Target, D-ribose pyranase: MKKGGILNPAICSLLAELGHMDELLIVDAGYPLPPDGHVIDLTLTPGIPRFLDVLRAVAEELVIESITVASEITEFSPKLYQEILKIVGDVDVDEIPHHEFKEQSLGVKGIIRTAEFTPYANVRLLSGSAF

Starting antibody Fv: VH: QVQLQQSDAELVKPGASVKISCKASGYIFILHQMHWVKQKPEQGLEWIGYIQALLDIAKYNEKFKGKATLTADKSSSTAYMQLNSLTSEDSAVYFCKMKFPHYWGQGTTLTVSS VL: DIVMTQSQKFMSTSLGNRVSVTCKASQNIGNRLAWFQQKPGQSPKTLIYSASSRFSGVPDRFTGSGSGTDFTLTINNVQSEDLAEYFCQQHRGNPLTFGGGTKLEIK

Structure prediction before any mutation:
Amino acid sequence: MKKGGILNPAICSLLAELGHMDELLIVDAGYPLPPDGHVIDLTLTPGIPRFLDVLRAVAEELVIESITVASEITEFSPKLYQEILKIVGDVDVDEIPHHEFKEQSLGVKGIIRTAEFTPYANVRLLSGSAF
Amino acid sequence: QVQLQQSDAELVKPGASVKISCKASGYIFILHQMHWVKQKPEQGLEWIGYIQALLDIAKYNEKFKGKATLTADKSSSTAYMQLNSLTSEDSAVYFCKMKFPHYWGQGTTLTVSS
Amino acid sequence: DIVMTQSQKFMSTSLGNRVSVTCKASQNIGNRLAWFQQKPGQSPKTLIYSASSRFSGVPDRFTGSGSGTDFTLTINNVQSEDLAEYFCQQHRGNPLTFGGGTKLEIK
Repeated sequence: MKKGGILNPAICSLLAELGHMDELLIVDAGYPLPPDGHVIDLTLTPGIPRFLDVLRAVAEELVIESITVASEITEFSPKLYQEILKIVGDVDVDEIPHHEFKEQSLGVKGIIRTAEFTPYANVRLLSGSAF
Repeated sequence: QVQLQQSDAELVKPGASVKISCKASGYIFILHQMHWVKQKPEQGLEWIGYIQALLDIAKYNEKFKGKATLTADKSSSTAYMQLNSLTSEDSAVYFCKMKFPHYWGQGTTLTVSS
Repeated sequence: DIVMTQSQKFMSTSLGNRVSVTCKASQNIGNRLAWFQQKPGQSPKTLIYSASSRFSGVPDRFTGSGSGTDFTLTINNVQSEDLAEYFCQQHRGNPLTFGGGTKLEIK
């Protein structure tokens, strides 16, 4: 039995498969899911799991080169955005309109869906090199 | 709506220091990195670095380590760049810039002359 | 460091023509490229972000294309106010780097 870290086997497998420049999404409960996407749906009940809890767990195990968020997050969920920045730390951060975020994210390696209801609680993570 | 207002042009002597300011408005200052860029006609544009006020972290282009010091004042939404040990090679226009959205300050001309 | 190369330093064209400004990255940068316009005596202005998205207020005659290493800014129906220098910039990795610029002359 693992002492700590991510226990979910699908998430562990996804993170192990990510190469340099691969991307993954962590999204809120309302994010539109592509019909043929690789989705790991963690929703249990509203607010469980929370977006930030999932992000924190992933960030401890993934080398993050940069992140992308919807620019609307600055207006609608600024406190959540501050917590995202504290978790990911000093990485490059891109902001684009939400409709472009959804379009650009169609090709990601995997999508982790949370039960978060805070607006625009979605992040695209660019995997970096451990070297 | 987003505005980056830089301090006025400076004329200084070699060996001095200067502190250039960039006052931000129209957005939540601590959510975004404030970048600094140097422009000389024959050398083009060079990235100096950024300050992230929320994290109190500055990152520098290796070429400017020791030359530039980047700071921020959260209460006034103002970023600062101090340039030390000035030489004629430091004469340039300096811009502050948000990375996203891509807004630029108006520029601050620095002239280092004996 | 990621080197950004704009092979044409100068370009000359006539009003109404189509011009293309190219920019090449020394390694794959995905779509993490912006185009800026700078008129004499002014600060740069953003034209294109994410390689192909027009910034707010930019006329639709400006289009960006490409991904990976090869990028193009296309100006259709060139106007007299397009007399400027055009720079690409990558933001895939630090240090952030700019192309050397392309000056557009209108004759």

The site spans a target helix carrying Tyr81, Gln82, Leu85 and Lys86, and an acidic loop and strand running from Asp90 to Glu95. Numbering is sequential along each chain, and residues without a heavy-chain or light-chain label belong to the target. All structures and binding effects here are computed predictions, not experimental findings.

## Candidate 1

Problem: Heavy-chain Leu54 rests against Gln82, Leu85 and Lys86. Light-chain Arg32 forms salt bridges with Glu23 and Asp94, hydrogen-bonds to Ser66 and lies near Arg124. Does heavy-chain L54Y + light-chain R32E make the association less stable?

Solution: Yes, it is predicted to be far less stable. No reliable pose emerges. Placing a carboxylate beside acidic residues may cause repulsion, but the pair does not isolate that effect.

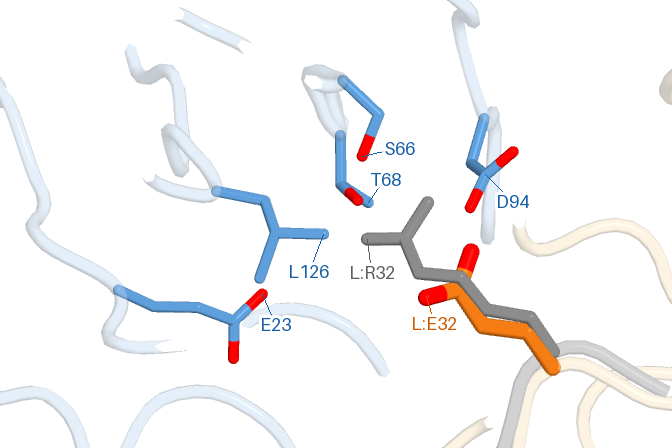
Light-chain R32E is overlaid on the earlier pose near Glu23, Ser66 and Asp94, with the old side chain gray, the new one orange and target residues blue. In every panel, a dashed line is a polar contact in that particular model; the text follows the consensus of the predictions, so the two can differ.

## Candidate 2

Problem: Would heavy-chain L54Y alone, replacing the leucine against Gln82, Leu85 and Lys86, strengthen, weaken or preserve binding?

Solution: It weakens binding, by this estimate. Tyrosine keeps Gln82 and Lys86 but cedes Leu85 to heavy-chain Leu55. The ring may be too bulky to settle against the helix.

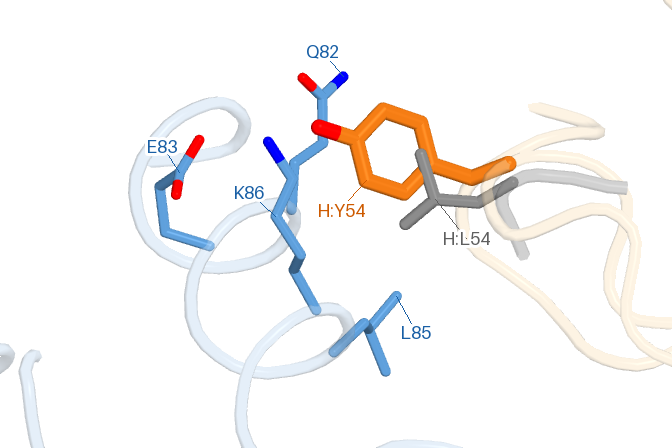
Heavy-chain L54Y is shown with Gln82, Leu85 and Lys86.

## Candidate 3

Problem: Heavy-chain His32 hydrogen-bonds to Glu95, while heavy-chain Leu55 touches Lys86 and Gly89. How would you describe the impact of heavy-chain H32Y + L55P on binding?

Solution: Strongly negative, the prediction says. The complex cannot be placed with confidence. Tyrosine could disrupt the Glu95 bond, or proline could distort CDR-H2 by restricting its backbone.

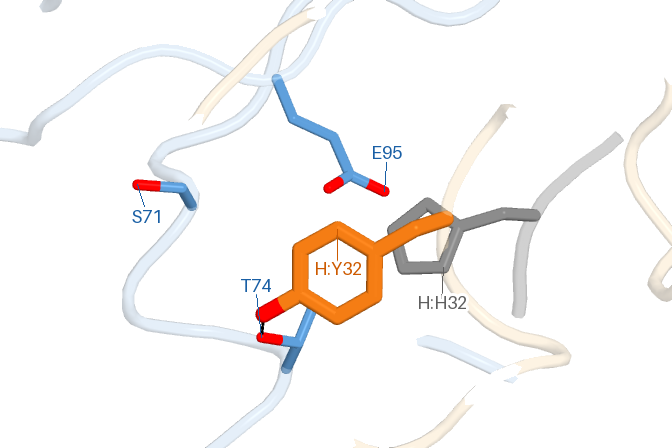
Heavy-chain H32Y is shown with Ser71, Thr74 and Glu95.

## Candidate 4

Problem: Light-chain Gly93, in CDR-L3, has no lasting target contact. Does light-chain G93R destabilize the association?

Solution: No, predicted stability is about the same, and the starting design stays. Arginine gains a hydrogen bond to His20 and a salt bridge with Glu65. The cost of ordering and desolvating a long side chain may cancel these gains.

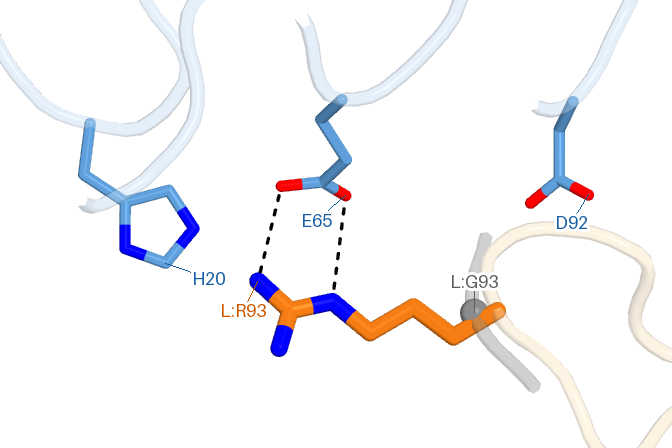
Light-chain G93R is shown with His20, Glu65 and Asp92.

## Candidate 5

Problem: Light-chain Asn31 hydrogen-bonds to Gln104, while light-chain Pro95 makes no consistent contact. What is your best estimate: does light-chain N31S + P95R strengthen, weaken or preserve binding?

Solution: It strengthens predicted binding, and both replacements enter the best design so far. Serine only grazes Gln104, and arginine finds no steady partner. Light-chain Asn94 gains a bond to the Val91 backbone, but contacts elsewhere with Glu23, Asp94 and Glu100 are lost. These shifts do not clearly explain the gain.

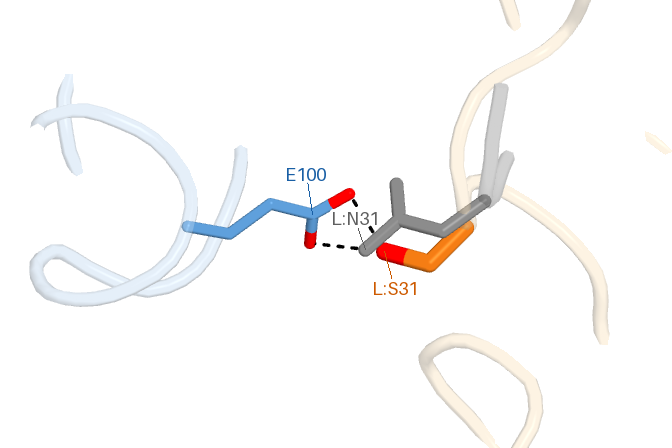
Light-chain N31S is shown near Glu100, with the two designs superposed.

## Candidate 6

Problem: Heavy-chain Leu54 still meets Gln82, Leu85 and Lys86. What impact does heavy-chain L54V have on binding?

Solution: The expected impact is negligible, so leucine stays. Valine gives up Gln82 but holds Leu85 and Lys86, suggesting that a smaller aliphatic group is enough here.

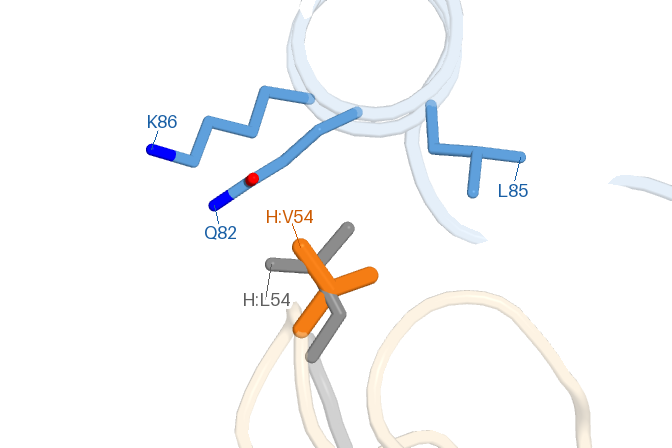
Heavy-chain L54V is shown with Gln82, Leu85 and Lys86.

## Candidate 7

Problem: In CDR-H3, heavy-chain Lys99 now hydrogen-bonds to the Val93 backbone, and heavy-chain Phe100 just brushes Glu95. Does heavy-chain K99L + F100N make the association less stable?

Solution: Yes, modelled stability falls. Leucine has no regular contact, although asparagine hydrogen-bonds to Asp94 and the Val93 backbone. Losing a positive charge beside this acidic strand may outweigh the new bonds, though either replacement could be responsible.

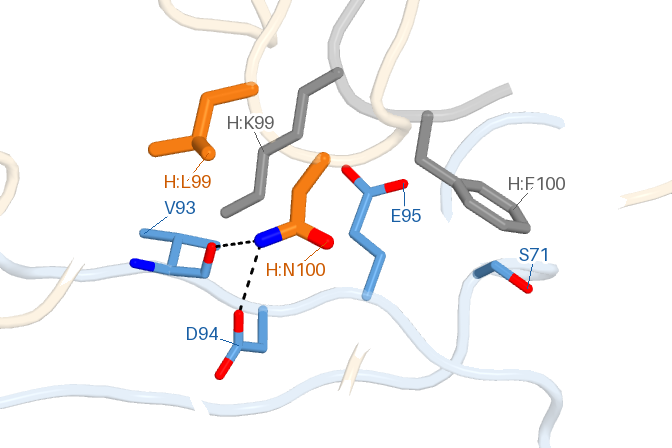
Heavy-chain K99L + F100N is shown with Val93, Asp94 and Glu95.

## Candidate 8

Problem: Heavy-chain Ile57 lies against Asp90, and heavy-chain Phe100 skims Glu95. Do you expect heavy-chain I57T + F100V to strengthen, weaken or preserve binding?

Solution: It strengthens binding, by this estimate, and both replacements carry forward. Threonine keeps the Asp90 contact and adds a hydrogen bond, while valine fits against Asp94 and Glu95. Light-chain Tyr49 also regains Ile96 and Pro97. Smaller side chains may let the strand sit closer, but neither earns the credit alone.

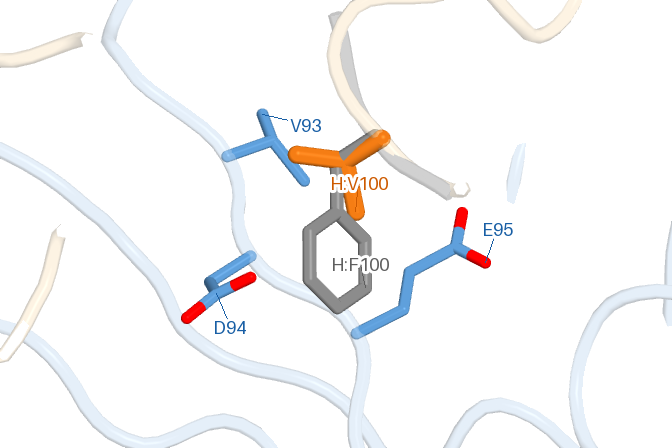
Heavy-chain F100V is shown near Val93, Asp94 and Glu95, with the two designs superposed.

## Candidate 9

Problem: Heavy-chain Ile28 touches Pro78, and heavy-chain Leu54 covers Gln82, Leu85 and Lys86. How would you describe the impact of heavy-chain I28F + L54Y?

Solution: Strongly negative for predicted binding. Phenylalanine contacts Thr74 instead of Pro78, and tyrosine again loses Leu85. This fits the idea that large rings sit poorly along the helix, though phenylalanine is not tested separately.

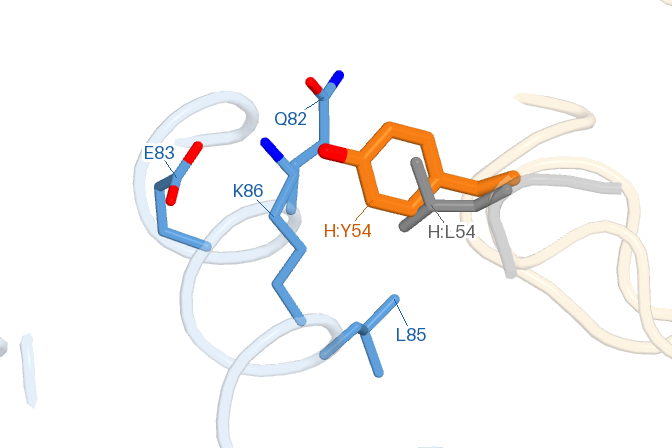
Heavy-chain L54Y is shown with Gln82, Glu83, Leu85 and Lys86.

## Candidate 10

Problem: Light-chain His91, in CDR-L3, hydrogen-bonds to Asp92. Does light-chain H91Y make the association less stable?

Solution: No, it is predicted to become more stable, giving a new best design so far. Tyrosine only lightly touches Asp92 and Asp94. Elsewhere, heavy-chain Ile30 gains Gln82 and heavy-chain Leu31 gains Thr74 and Pro78, while a few other contacts disappear. The benefit may be indirect, with the larger ring adjusting how the antibody sits.

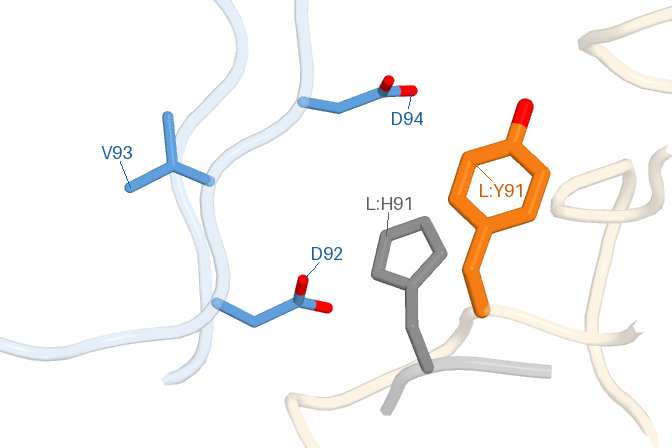
Light-chain H91Y is shown with Asp92, Val93 and Asp94.

## Candidate 11

Problem: Heavy-chain Thr57 touches and hydrogen-bonds to Asp90. By your estimate, does heavy-chain T57R strengthen, weaken or preserve binding?

Solution: It preserves computed binding, and threonine stays. Arginine lies against Asp90 without a hydrogen bond or salt bridge. The threonine bond therefore seems dispensable, and a nearby opposite charge does not guarantee a gain.

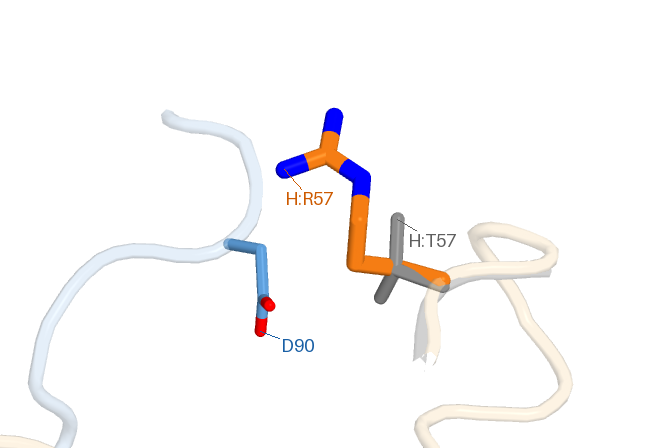
Heavy-chain T57R is shown with Asp90.

## Candidate 12

Problem: Heavy-chain His32 sits against Thr74 and Glu95, hydrogen-bonding to the latter. What is the impact of heavy-chain H32L on binding?

Solution: Negative, as modelled. Leucine retains only a faint contact with Thr74, and heavy-chain Lys99 switches its salt bridge from Asp92 to Glu95. A nonpolar side chain cannot replace the histidine's hydrogen bond, which probably contributes to the loss.

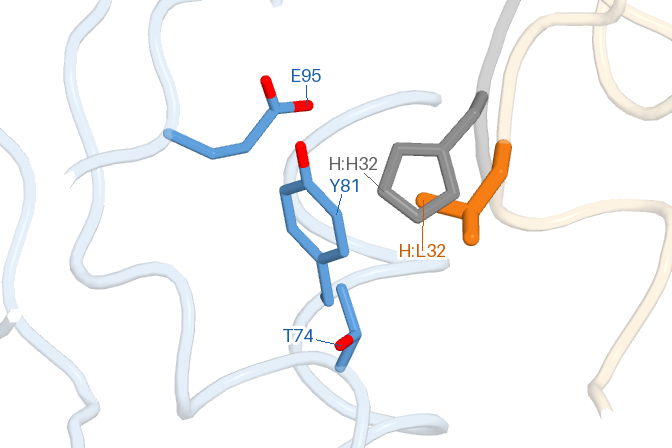
Heavy-chain H32L is shown with Thr74, Tyr81 and Glu95.

## Candidate 13

Problem: Heavy-chain Leu54 contacts Gln82, Leu85 and Lys86, and light-chain Asn94 now hydrogen-bonds to the Asp90 backbone. Does heavy-chain L54I + light-chain N94K destabilize the association?

Solution: Yes, predicted stability drops sharply. Both new residues keep those contacts, and lysine also presses against Asp90. However, CDR-H1 loses contacts with Pro78, Gln82 and Asp90. Isoleucine's branching or lysine's length may shift the antibody, but their effects cannot be separated.

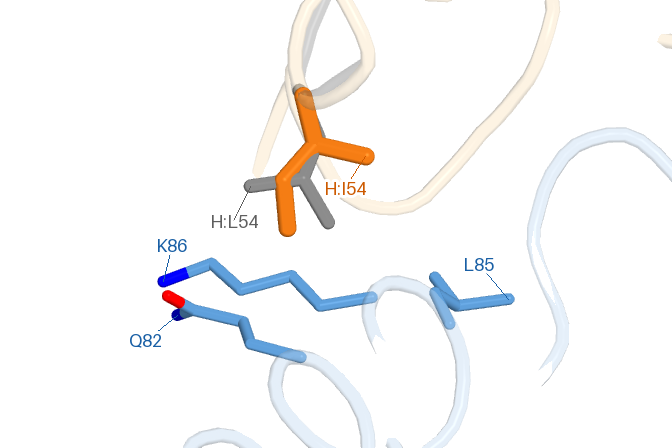
Heavy-chain L54I is shown with Gln82, Leu85 and Lys86.

## Candidate 14

Problem: Light-chain Tyr91 grazes Asp92 and Asp94. Would light-chain Y91M strengthen, weaken or preserve binding?

Solution: It weakens binding, by this estimate. Methionine brushes only Asp92, and heavy-chain packing against Pro78, Asp94 and Glu95 is reduced. The rigid tyrosine ring may support the surrounding interface in a way that flexible methionine cannot.

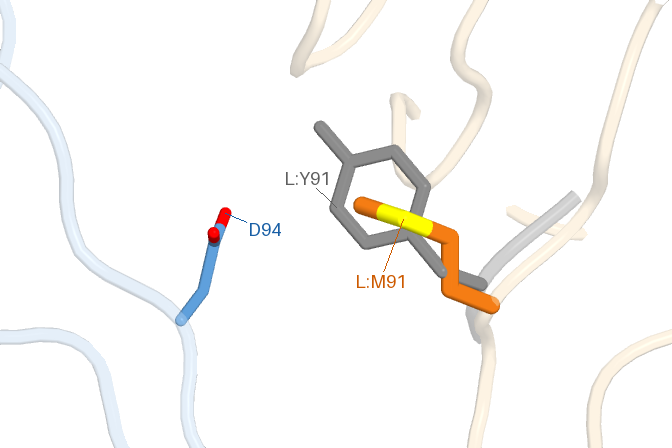
Light-chain Y91M is shown with Asp94.

## The resulting design

Candidate 10 is the overall best, with far better predicted binding than the start. It carries heavy-chain I57T + F100V and light-chain N31S + H91Y + P95R.

Its sequence: VH: QVQLQQSDAELVKPGASVKISCKASGYIFILHQMHWVKQKPEQGLEWIGYIQALLDTAKYNEKFKGKATLTADKSSSTAYMQLNSLTSEDSAVYFCKMKVPHYWGQGTTLTVSS VL: DIVMTQSQKFMSTSLGNRVSVTCKASQNIGSRLAWFQQKPGQSPKTLIYSASSRFSGVPDRFTGSGSGTDFTLTINNVQSEDLAEYFCQQYRGNRLTFGGGTKLEIK

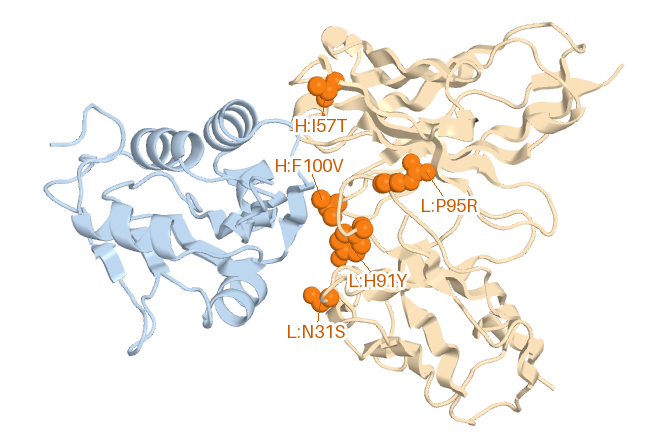
The final complex shows the target in pale blue and the antibody in pale orange, with side chains that differ from the start as orange spheres.

Along the target helix, the predictions favor aliphatic side chains: heavy-chain Ile28, Ile30, Leu31 and Leu54, with valine tolerated at the last position.

Along the acidic loop and strand, they favor well-placed hydrogen-bond donors and positive charges. Heavy-chain Gln33, Tyr50 and Thr57 meet Asp90, and heavy-chain His32 meets Glu95. Heavy-chain Lys99 and light-chain Arg32 pair with Asp92, the arginine also reaching Asp94. Light-chain Arg92 pairs with Glu65, while light-chain Tyr49 and Ser53 bond to Glu100.

Light-chain Tyr91 is favored in its own right despite little direct contact, whereas compact heavy-chain Val100 and the other retained replacements are supported only in pairs. The predictions argue against tyrosine at heavy-chain 54, leucine at heavy-chain 32 and methionine at light-chain 91. Less certainly, they discourage removing the positive charges that face the strand, while extra arginines at heavy-chain 57 or light-chain 93 bring no expected gain.